Mutations in a minibinder against a Corallococcus immunity protein

The target was an immunity protein 52 domain-containing protein from Corallococcus.

Target sequence: MTETYYSGCYWLARQEPVESCAHRLSSFLQRLGSLDPSWNRWHQTAATFEKARQRQVSPDVATLSKLLGGKASRFMDMSRFWLWAGENEAEASKVTGHCGSAATHMASVCLLDGHSMGQVAERVLTAHVLTGVMRAMALAWEPEFALCTSHEHRERLMAGKFPEPGTFVGWVTYLADFRGPVPPLPSSVQVEHIPDRGTLITLTQEKFSVFNPTHVALAADVQARLQAAGLLTPLRPWGT

Starting minibinder sequence: MTWEELYEKLKELFENNPTDDDEKVSIQEWILEFIKEAVFGPTSGYIEGTPKEIVKKFLEDYPQLSELKKILNE

Modelled complex:
């Protein structure tokens, strides 16, 4: 049974103009390209994989400003994006999300996922690469919370509903500085501070799996410690 | 109508109204992903309001998706 993984970063009610969203997305895509070669050419979606490969998007701010500001990308007071990268459909990764909204009832988000099989998965589903992805999210998006974990891990945390972003930990977890100081964590857990942003917490250098009881127990321990410190809460409107 | 019911109706609706218009496909796929996260996915948190209210907003911003009117009339 294949376990699948996602990386996401989240913030709430940070109204931003289209060009600011374009700067953030440009920074993120370029940082991703530095982490793996499968992430250096991005495309819009299309009716077929073959057509989509013909719709390459340059990661420069001018191109992304036009894309995010176009009518097809605008929804309410936000800009949405859906880009993919890869040489074939089975190994493709996608970057999706929306940005710029002042809404307090819907988080802004950038997600990276896909990359679930083959050589791309073997390269990118590692602590080294995924910590790099979380760092790229922290630097580009300036989120309140970010997390990389498996979909199966998140499903196991359901209690009548899926846990809200900001309320649980994953293989790699990012907490913005304004949430508060990170308490002491087990010595096997890697903790890295990103200047002017927040703290990355990596549970294990092995590939995290819900089928590894040591990984599951460690995730629960770290979550309990962060909960006790008041660091695992729903998102709050930006600047409050 | 529940958010899960909306997701299933949208999925069936778009499958029953295929298109080779690349822009329309992109919008359909994004709408499905946006609603899927309200039902099964973790990533945007939640969507407040009613399913029909969001469908009205989709139709206002994407009038080329006229098939959405079927959901509003149910």
């Amino acid at each position: 049974m294949t376990e699948t993984y996602y990386s996401g970063c989240y913030w709430l009610a940070r109204q931003e103009p289209v060009e600011s969203c374009a700067h953030r997305l440009s920074s993120f895509l370029q940082r991703l390209g530095s982490l793996d070669p499968s992430w250096n050419r991005w495309h819009q979606t299309a009716a077929t994989f073959e057509k989509a490969r013909q719709r390459q998007v340059s990661p420069d701010v001018a191109t992304l400003s036009k894309l995010l500001g176009g009518k097809a990308s605008r929804f309410m007071d936000m800009s949405r994006f859906w880009l993919w990268a890869g040489e074939n459909e089975a190994e493709a990764s996608k970057v999706t999300g929306h940005c710029g909204s002042a809404a307090t009832h819907m988080a802004s988000v950038c997600l990276l996922d896909g990359h679930s099989m083959g050589q791309v998965a073997e390269r990118v589903l590692t602590a080294h690469v995924l910590t790099g992805v979380m760092r790229a999210m922290a630097l580009a998006w300036e989120p309140e919370f970010a997390l990389c974990t498996s979909h199966e891990h998140r499903e196991r945390l359901m209690a009548g509903k899926f846990p809200e972003p900001g309320t649980f930990v994953g293989w790699v977890t990012y907490l913005a500085d304004f949430r508060g100081p990170v308490p002491p964590l087990p010595s096997s857990v890697q903790v890295e501070h990103i200047p002017d942003r927040g703290t990355l917490i990596t549970l294990t250098q092995e590939k995290f799996s819900v089928f590894n009881p040591t990984h599951v127990a460690l995730a629960a321990d770290v979550q309990a410690r962060l909960q006790a410190a008041g660091l695992l809460t729903p998102l709050r409107p930006w600047g409050t | 109508m529940t958010w899960e019911e909306l997701y299933e109706k949208l999925k069936e609706l778009f499958e029953n109204n295929p298109t080779d218009d690349d822009e329309k496909v992109s919008i359909q796929e994004w709408i499905l992903e946006f609603i899927k996260e309200a039902v099964f996915g973790p990533t945007s948190g939640y969507i407040e309001g009613t399913p029909k209210e969001i469908v009205k907003k989709f139709l206002e911003d994407y009038p080329q998706l006229s098939e959405l009117k079927k959901i509003l009339n149910e």

All structures and changes in binding described here were predicted by computation, and none was measured.

With E23R and Y46D, the binder was predicted to grip the target worse than the starting design, which remained the baseline. Binder Glu23 had rested against target Ala72, and binder Tyr46 against target His105. The mutant could not be placed with confidence, so any harm from reversing the charge could not be separated from that of removing the ring.

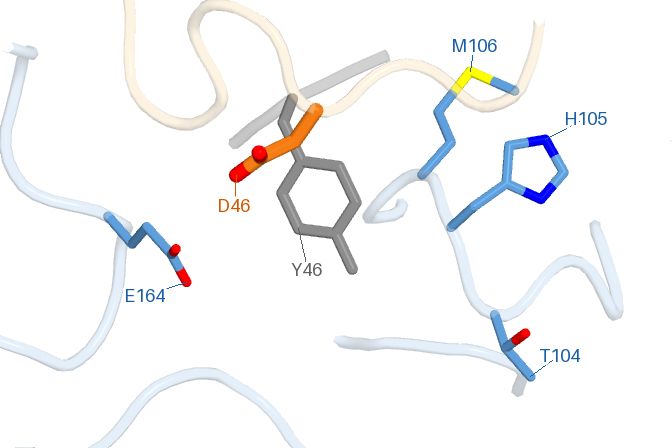
Y46D overlaid on the baseline pose near target His105 and Met106, with the old side chain gray, the new one orange and target residues blue. These views use one predicted model apiece and draw its polar contacts as dashes; the text counts only contacts that most of the models share.

The D22R and T43S variant showed reduced predicted binding. Binder Asp22 had touched target Ala46 and hydrogen-bonded to the backbone of Ala47, while binder Thr43 had lain against target Val109 and Leu111. Serine lacks a methyl group that may suit those hydrophobic neighbors, but no reliable pose was available to support this explanation.

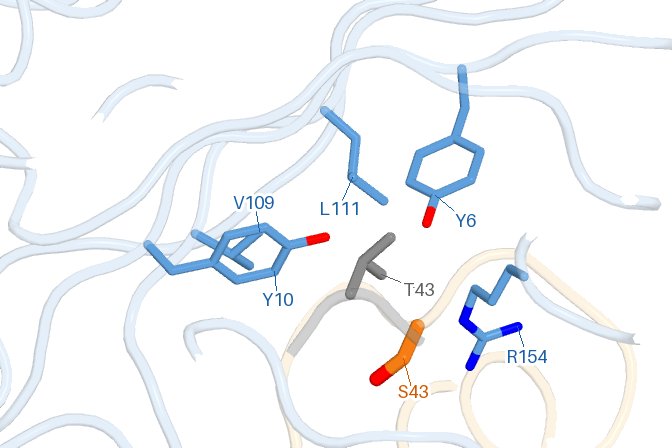
T43S beside target Tyr10, Val109 and Leu111.

Once S26D and E29N were introduced into the binder's second helix, the modelled interaction strengthened greatly. Binder Ser26 had hydrogen-bonded to target Thr45. Asp26 kept that bond, added one to the Thr45 backbone and formed a salt bridge with target Arg80. Binder Glu29 had leaned on target Trp82, whereas Asn29 hydrogen-bonded to Thr45. The short polar side chains appeared to suit this threonine and the nearby positive charge, although neither mutation was tested alone. Both were carried into the new baseline.

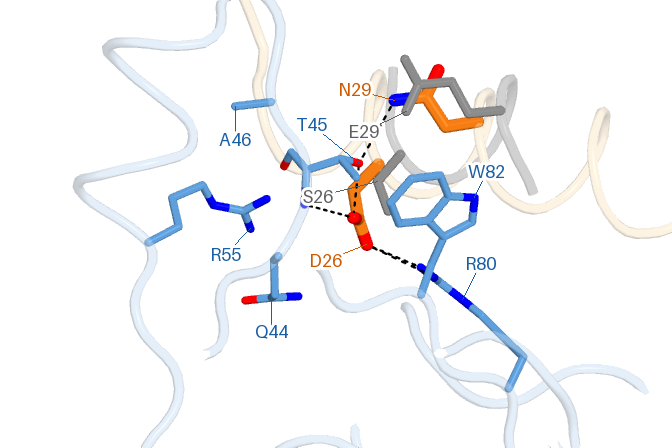
S26D and E29N with target Thr45, Arg80 and Trp82.

With Y46R and I47V, the binder was expected to hold the target less well. In the binder's loop, Tyr46 had packed against target His105 and shared a backbone hydrogen bond with it; Arg46 instead formed a salt bridge with target Glu164. Binder Ile47 had contacted target Met106, but the smaller Val47 only grazed His105. Binder Phe34 also lost contact with target Met78. The new charge pair apparently did not repay the lost packing.

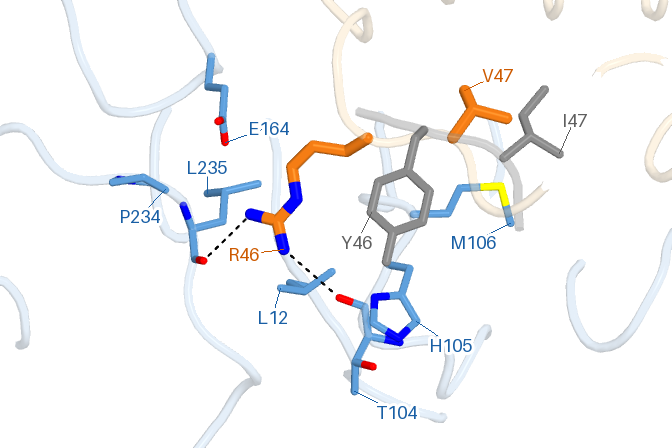
Y46R and I47V near target His105, Met106 and Glu164.

The D26E and N29E variant showed greatly reduced binding in the prediction. Binder Glu26 reached target Gln44 and Arg55, giving up the aspartate's hydrogen bonds to Thr45 and its salt bridge with Arg80. Binder Glu29 still bonded to Thr45, but the salt bridge between binder Glu33 and target Lys94 disappeared. Because position 26 kept its charge, the result suggested that side-chain length mattered there, though N29E may have shared the blame.

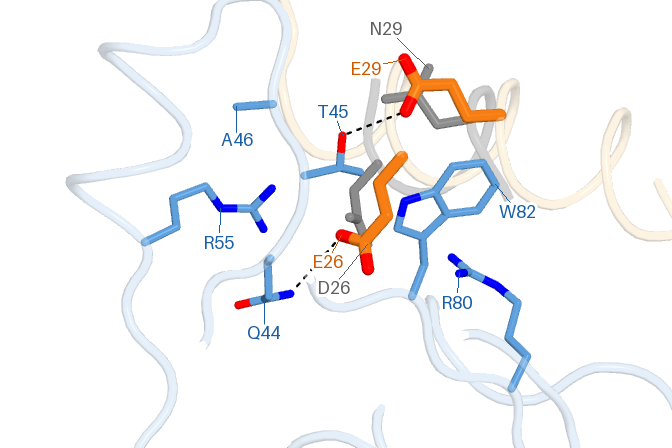
D26E and N29E among target Gln44, Thr45, Arg55 and Arg80.

Once Y46S and D61I were introduced, the computed interaction weakened sharply. Binder Ser46 retained the backbone hydrogen bond with target His105 but lost the packing supplied by the tyrosine. In the third helix, binder Ile61 still touched target Phe75, yet its hydrocarbon side chain could not replace the hydrogen bond from Asp61 to the backbone of target Met76. Either loss could have contributed.

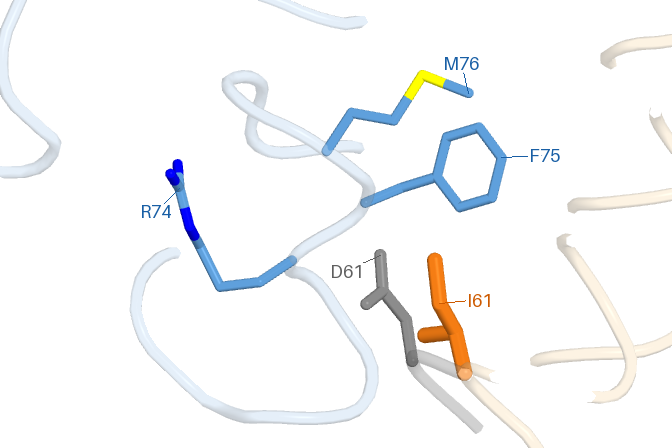
D61I beside target Arg74, Phe75 and Met76.

With I27D and P42L, the binder was predicted to grip the target far worse. Binder Ile27 had contacted target Ala72, and binder Pro42 had sat against target Tyr6 with its backbone bonded to Tyr10. The mutant had no dependable pose. Putting a charge at a nonpolar contact and freeing a loop from proline's constraint were both plausible costs.

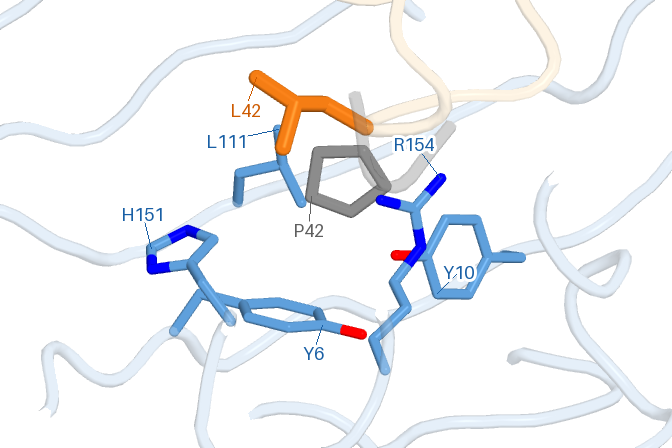
P42L overlaid on the baseline pose near target Tyr6, Tyr10 and Leu111.

The D26Q, W30Q and D61L variant showed much weaker predicted binding, and its placement was uncertain. At binder position 26, glutamine removed the charge that had paired with target Arg80. At position 30, it removed a broad ring that had lain against target Phe75, Arg80 and Trp82. The side chain of binder Leu61 could not hydrogen-bond to the target Met76 backbone. The individual costs remained unresolved.

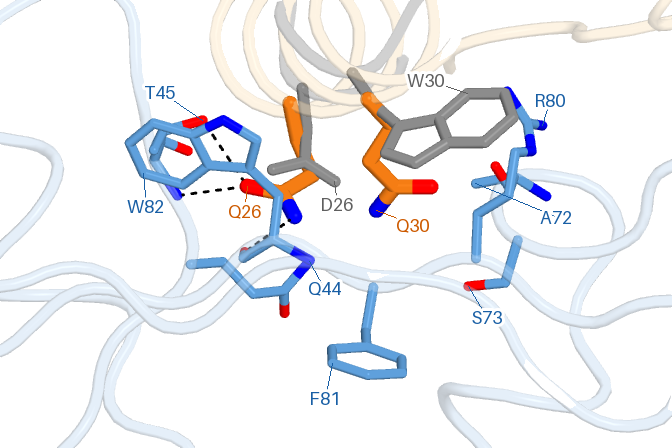
W30Q and D26Q with target Thr45, Arg80 and Trp82.

Once E37M, A38S and F40Y were introduced, the modelled interaction strengthened. Binder Met37 packed against target Leu111 as Glu37 had, plausibly offering a better match to that hydrophobic residue. Binder Ala38 had only brushed target Met106, and Ser38 made no steady contact. Binder Tyr40 preserved the backbone hydrogen bond from Phe40 to target Arg154. A like-charge approach between binder Lys36 and target Lys94 disappeared, while another arose between binder Glu33 and target Asp113. The contacts did not single out a cause, and all three mutations joined the baseline.

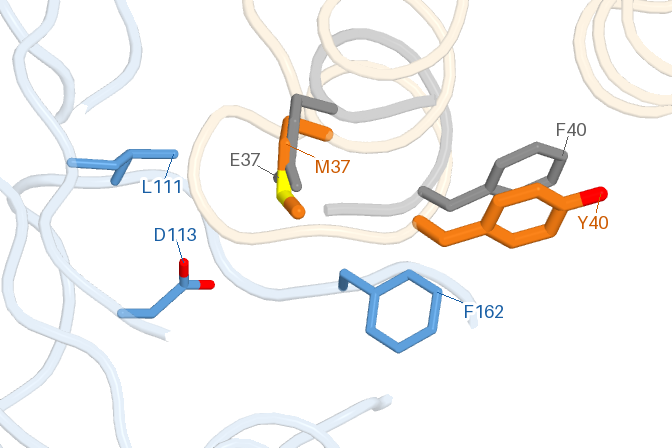
E37M and F40Y near target Leu111, Asp113 and Phe162.

With D22Q and V39W, the binder was expected to hold the target far less well. In this baseline, binder Asp22 formed a salt bridge with target Lys51 as well as bonding to the Ala47 backbone, and neutral glutamine could not supply that charge. Binder Val39 had scarcely reached target Phe162. Without a trustworthy pose, it was unclear whether the much larger tryptophan could fit.

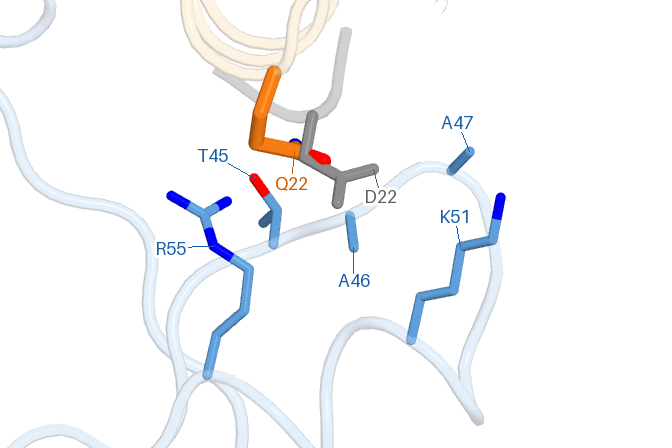
D22Q beside target Ala47, Lys51 and Arg55.

The D22E and I27L variant showed greatly reduced computed binding. Binder Glu22 still touched target Ala46 and Arg55 but lost both the Lys51 salt bridge and the Ala47 backbone bond. Binder Leu27 only skimmed target Ala72, where isoleucine had packed. Binder Asp20 also lost its hydrogen bond to target Lys51, as did binder Asp26 to the target Thr45 backbone. Negative charge alone therefore seemed insufficient at position 22, although the altered branching at position 27 may also have mattered.

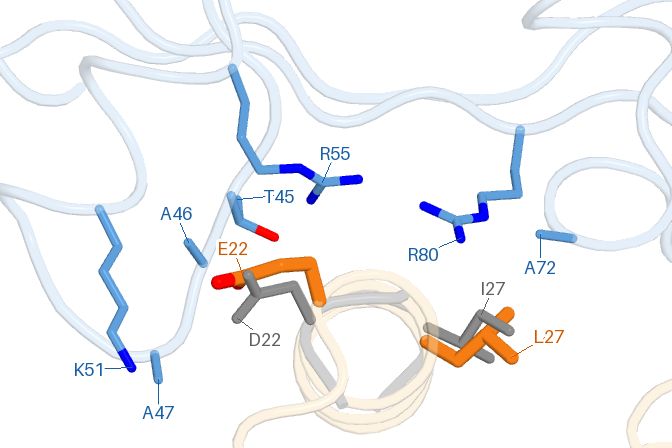
D22E and I27L with target Ala46, Ala47, Lys51 and Ala72.

Once N29E and S44F were introduced, the predicted interaction weakened markedly. Binder Phe44 packed against target Glu164 and Pro165, whereas Ser44 had made only glancing contacts. Binder Glu29 stayed against target Trp82 but lacked the asparagine's hydrogen bond to Thr45, and binder Asp26 again lost its bond to the Thr45 backbone. Disruption of this polar cluster may have outweighed the added loop packing.

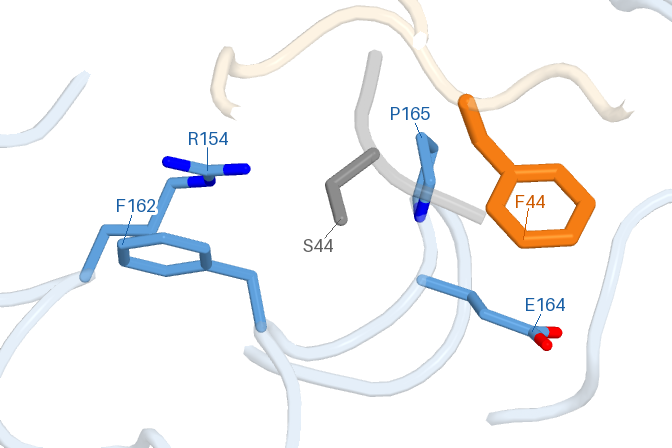
S44F near target Phe162, Glu164 and Pro165.

With V25Y, P42F and Y62F, the binder's modelled grip on the target worsened. Binder Tyr25 added target Thr45 to the valine's contacts with Ala46 and Ala47, and binder Phe42 reached beyond target Tyr6 and Leu111 to His151 and Arg154. Binder Phe62 kept its packing but, lacking a hydroxyl, lost the hydrogen bond to the target Arg74 backbone. The bond from binder Asp26 to the target Thr45 backbone also went. Broader contact apparently did not compensate for these losses.

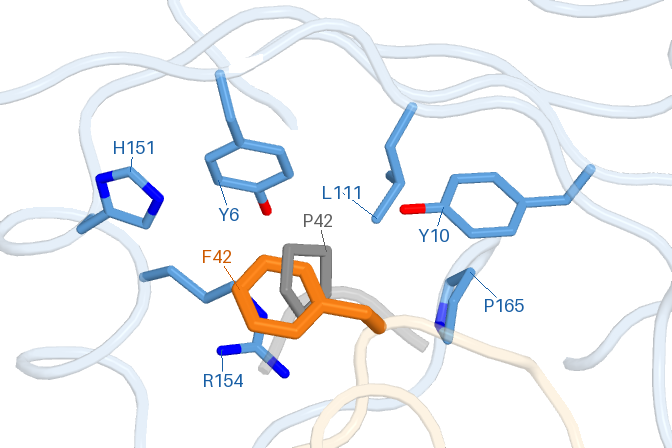
P42F among target Tyr6, Leu111, His151 and Arg154.

The V25K and Y40L variant showed reduced predicted binding. Binder Lys25 lay against target Ala46 and Ala47, as valine had. Binder Leu40 made only faint contact with target Arg154 and Phe162 and lost the backbone hydrogen bond to Arg154, while binder Lys36 again approached the like charge of target Lys94. Since phenylalanine and tyrosine had both supported that bond, a ring at position 40 may have helped to position the backbone.

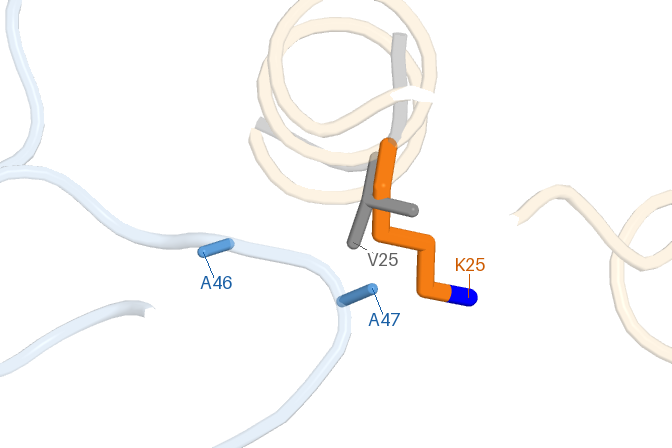
V25K beside target Ala46 and Ala47.

Once W30Y, D61S and Y62F were introduced, the computed interaction weakened greatly. Binder Tyr30 stayed against target Phe75 and Arg80 but no longer reached Met78 and His98, as the larger tryptophan had. Binder Ser61 and Phe62 both remained on target Phe75 but lost the hydrogen bonds to the backbones of Met76 and Arg74, respectively. Each smaller residue thus preserved only part of its predecessor's role, and the losses probably accumulated.

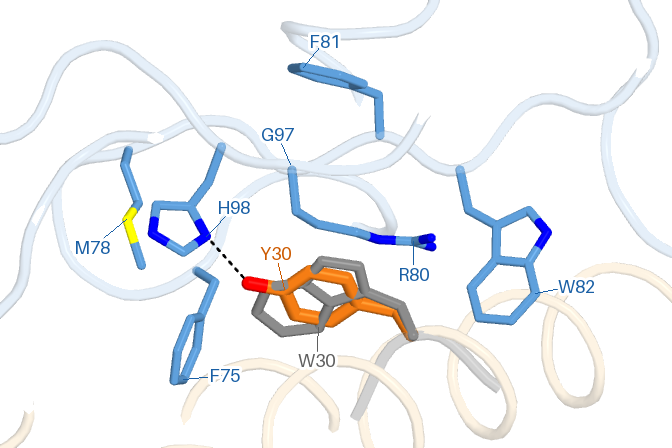
W30Y among target Phe75, Met78, Arg80 and His98.

With E23L, D26Q and K57I, the binder was predicted to grip the target far worse. Binder Glu23 had touched target Ala72, binder Asp26 had engaged target Thr45 and Arg80, and binder Lys57 had lain along target Phe75 and Met76. No convincing arrangement emerged for the mutant. Loss of the Arg80 salt bridge was consistent with the earlier D26Q result, but both mutants carried other changes.

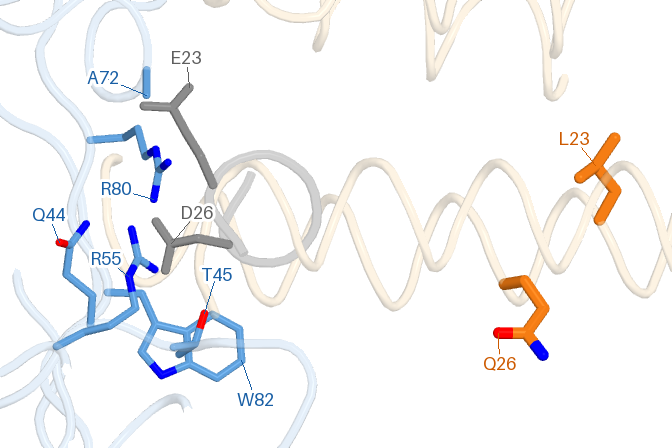
D26Q and E23L overlaid on the baseline pose near target Thr45, Ala72 and Arg80.

The best design overall carried S26D, E29N, E37M, A38S and F40Y. It was predicted to bind far better than the starting design, and its interface was modelled with confidence.

Final sequence: MTWEELYEKLKELFENNPTDDDEKVDIQNWILEFIKMSVYGPTSGYIEGTPKEIVKKFLEDYPQLSELKKILNE

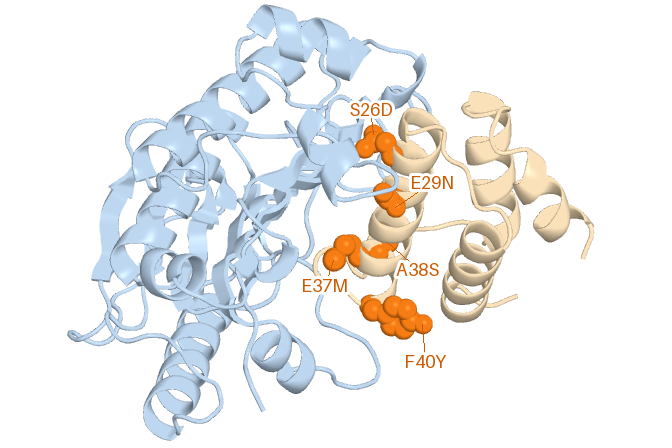
The final complex, with the target pale blue, the binder pale orange and side chains that differ from the start shown as orange spheres.

Taken together, the predictions favored short polar side chains on the binder's second helix: aspartate at 22 for target Lys51 and the Ala47 backbone, aspartate at 26 for target Thr45 and Arg80, and asparagine at 29 for Thr45. Further along, they favored the broad ring of binder Trp30 against target Phe75, Met78, Arg80 and His98, methionine at 37 against target Leu111, and an aromatic residue at 40. The preferred binder loop retained Pro42 and Thr43 against the target's Tyr6, Tyr10, Val109 and Leu111, along with tyrosine at 46. Binder Ile54, Lys57 and Phe58 packed around target Phe75, while binder Asp61 and Tyr62 combined packing there with hydrogen bonds to the neighboring target backbone.

Because mutations were always made in combination, these position-level preferences remained inferences. The predictions disfavored designs that lengthened or neutralized the aspartates at 22 and 26, restored glutamate at 29, shrank the side chain at 30, or removed the ring at 46 or the hydrogen bonds at 61 and 62. They favored preserving closely fitted polar contacts over trading them for bulkier packing or new salt bridges.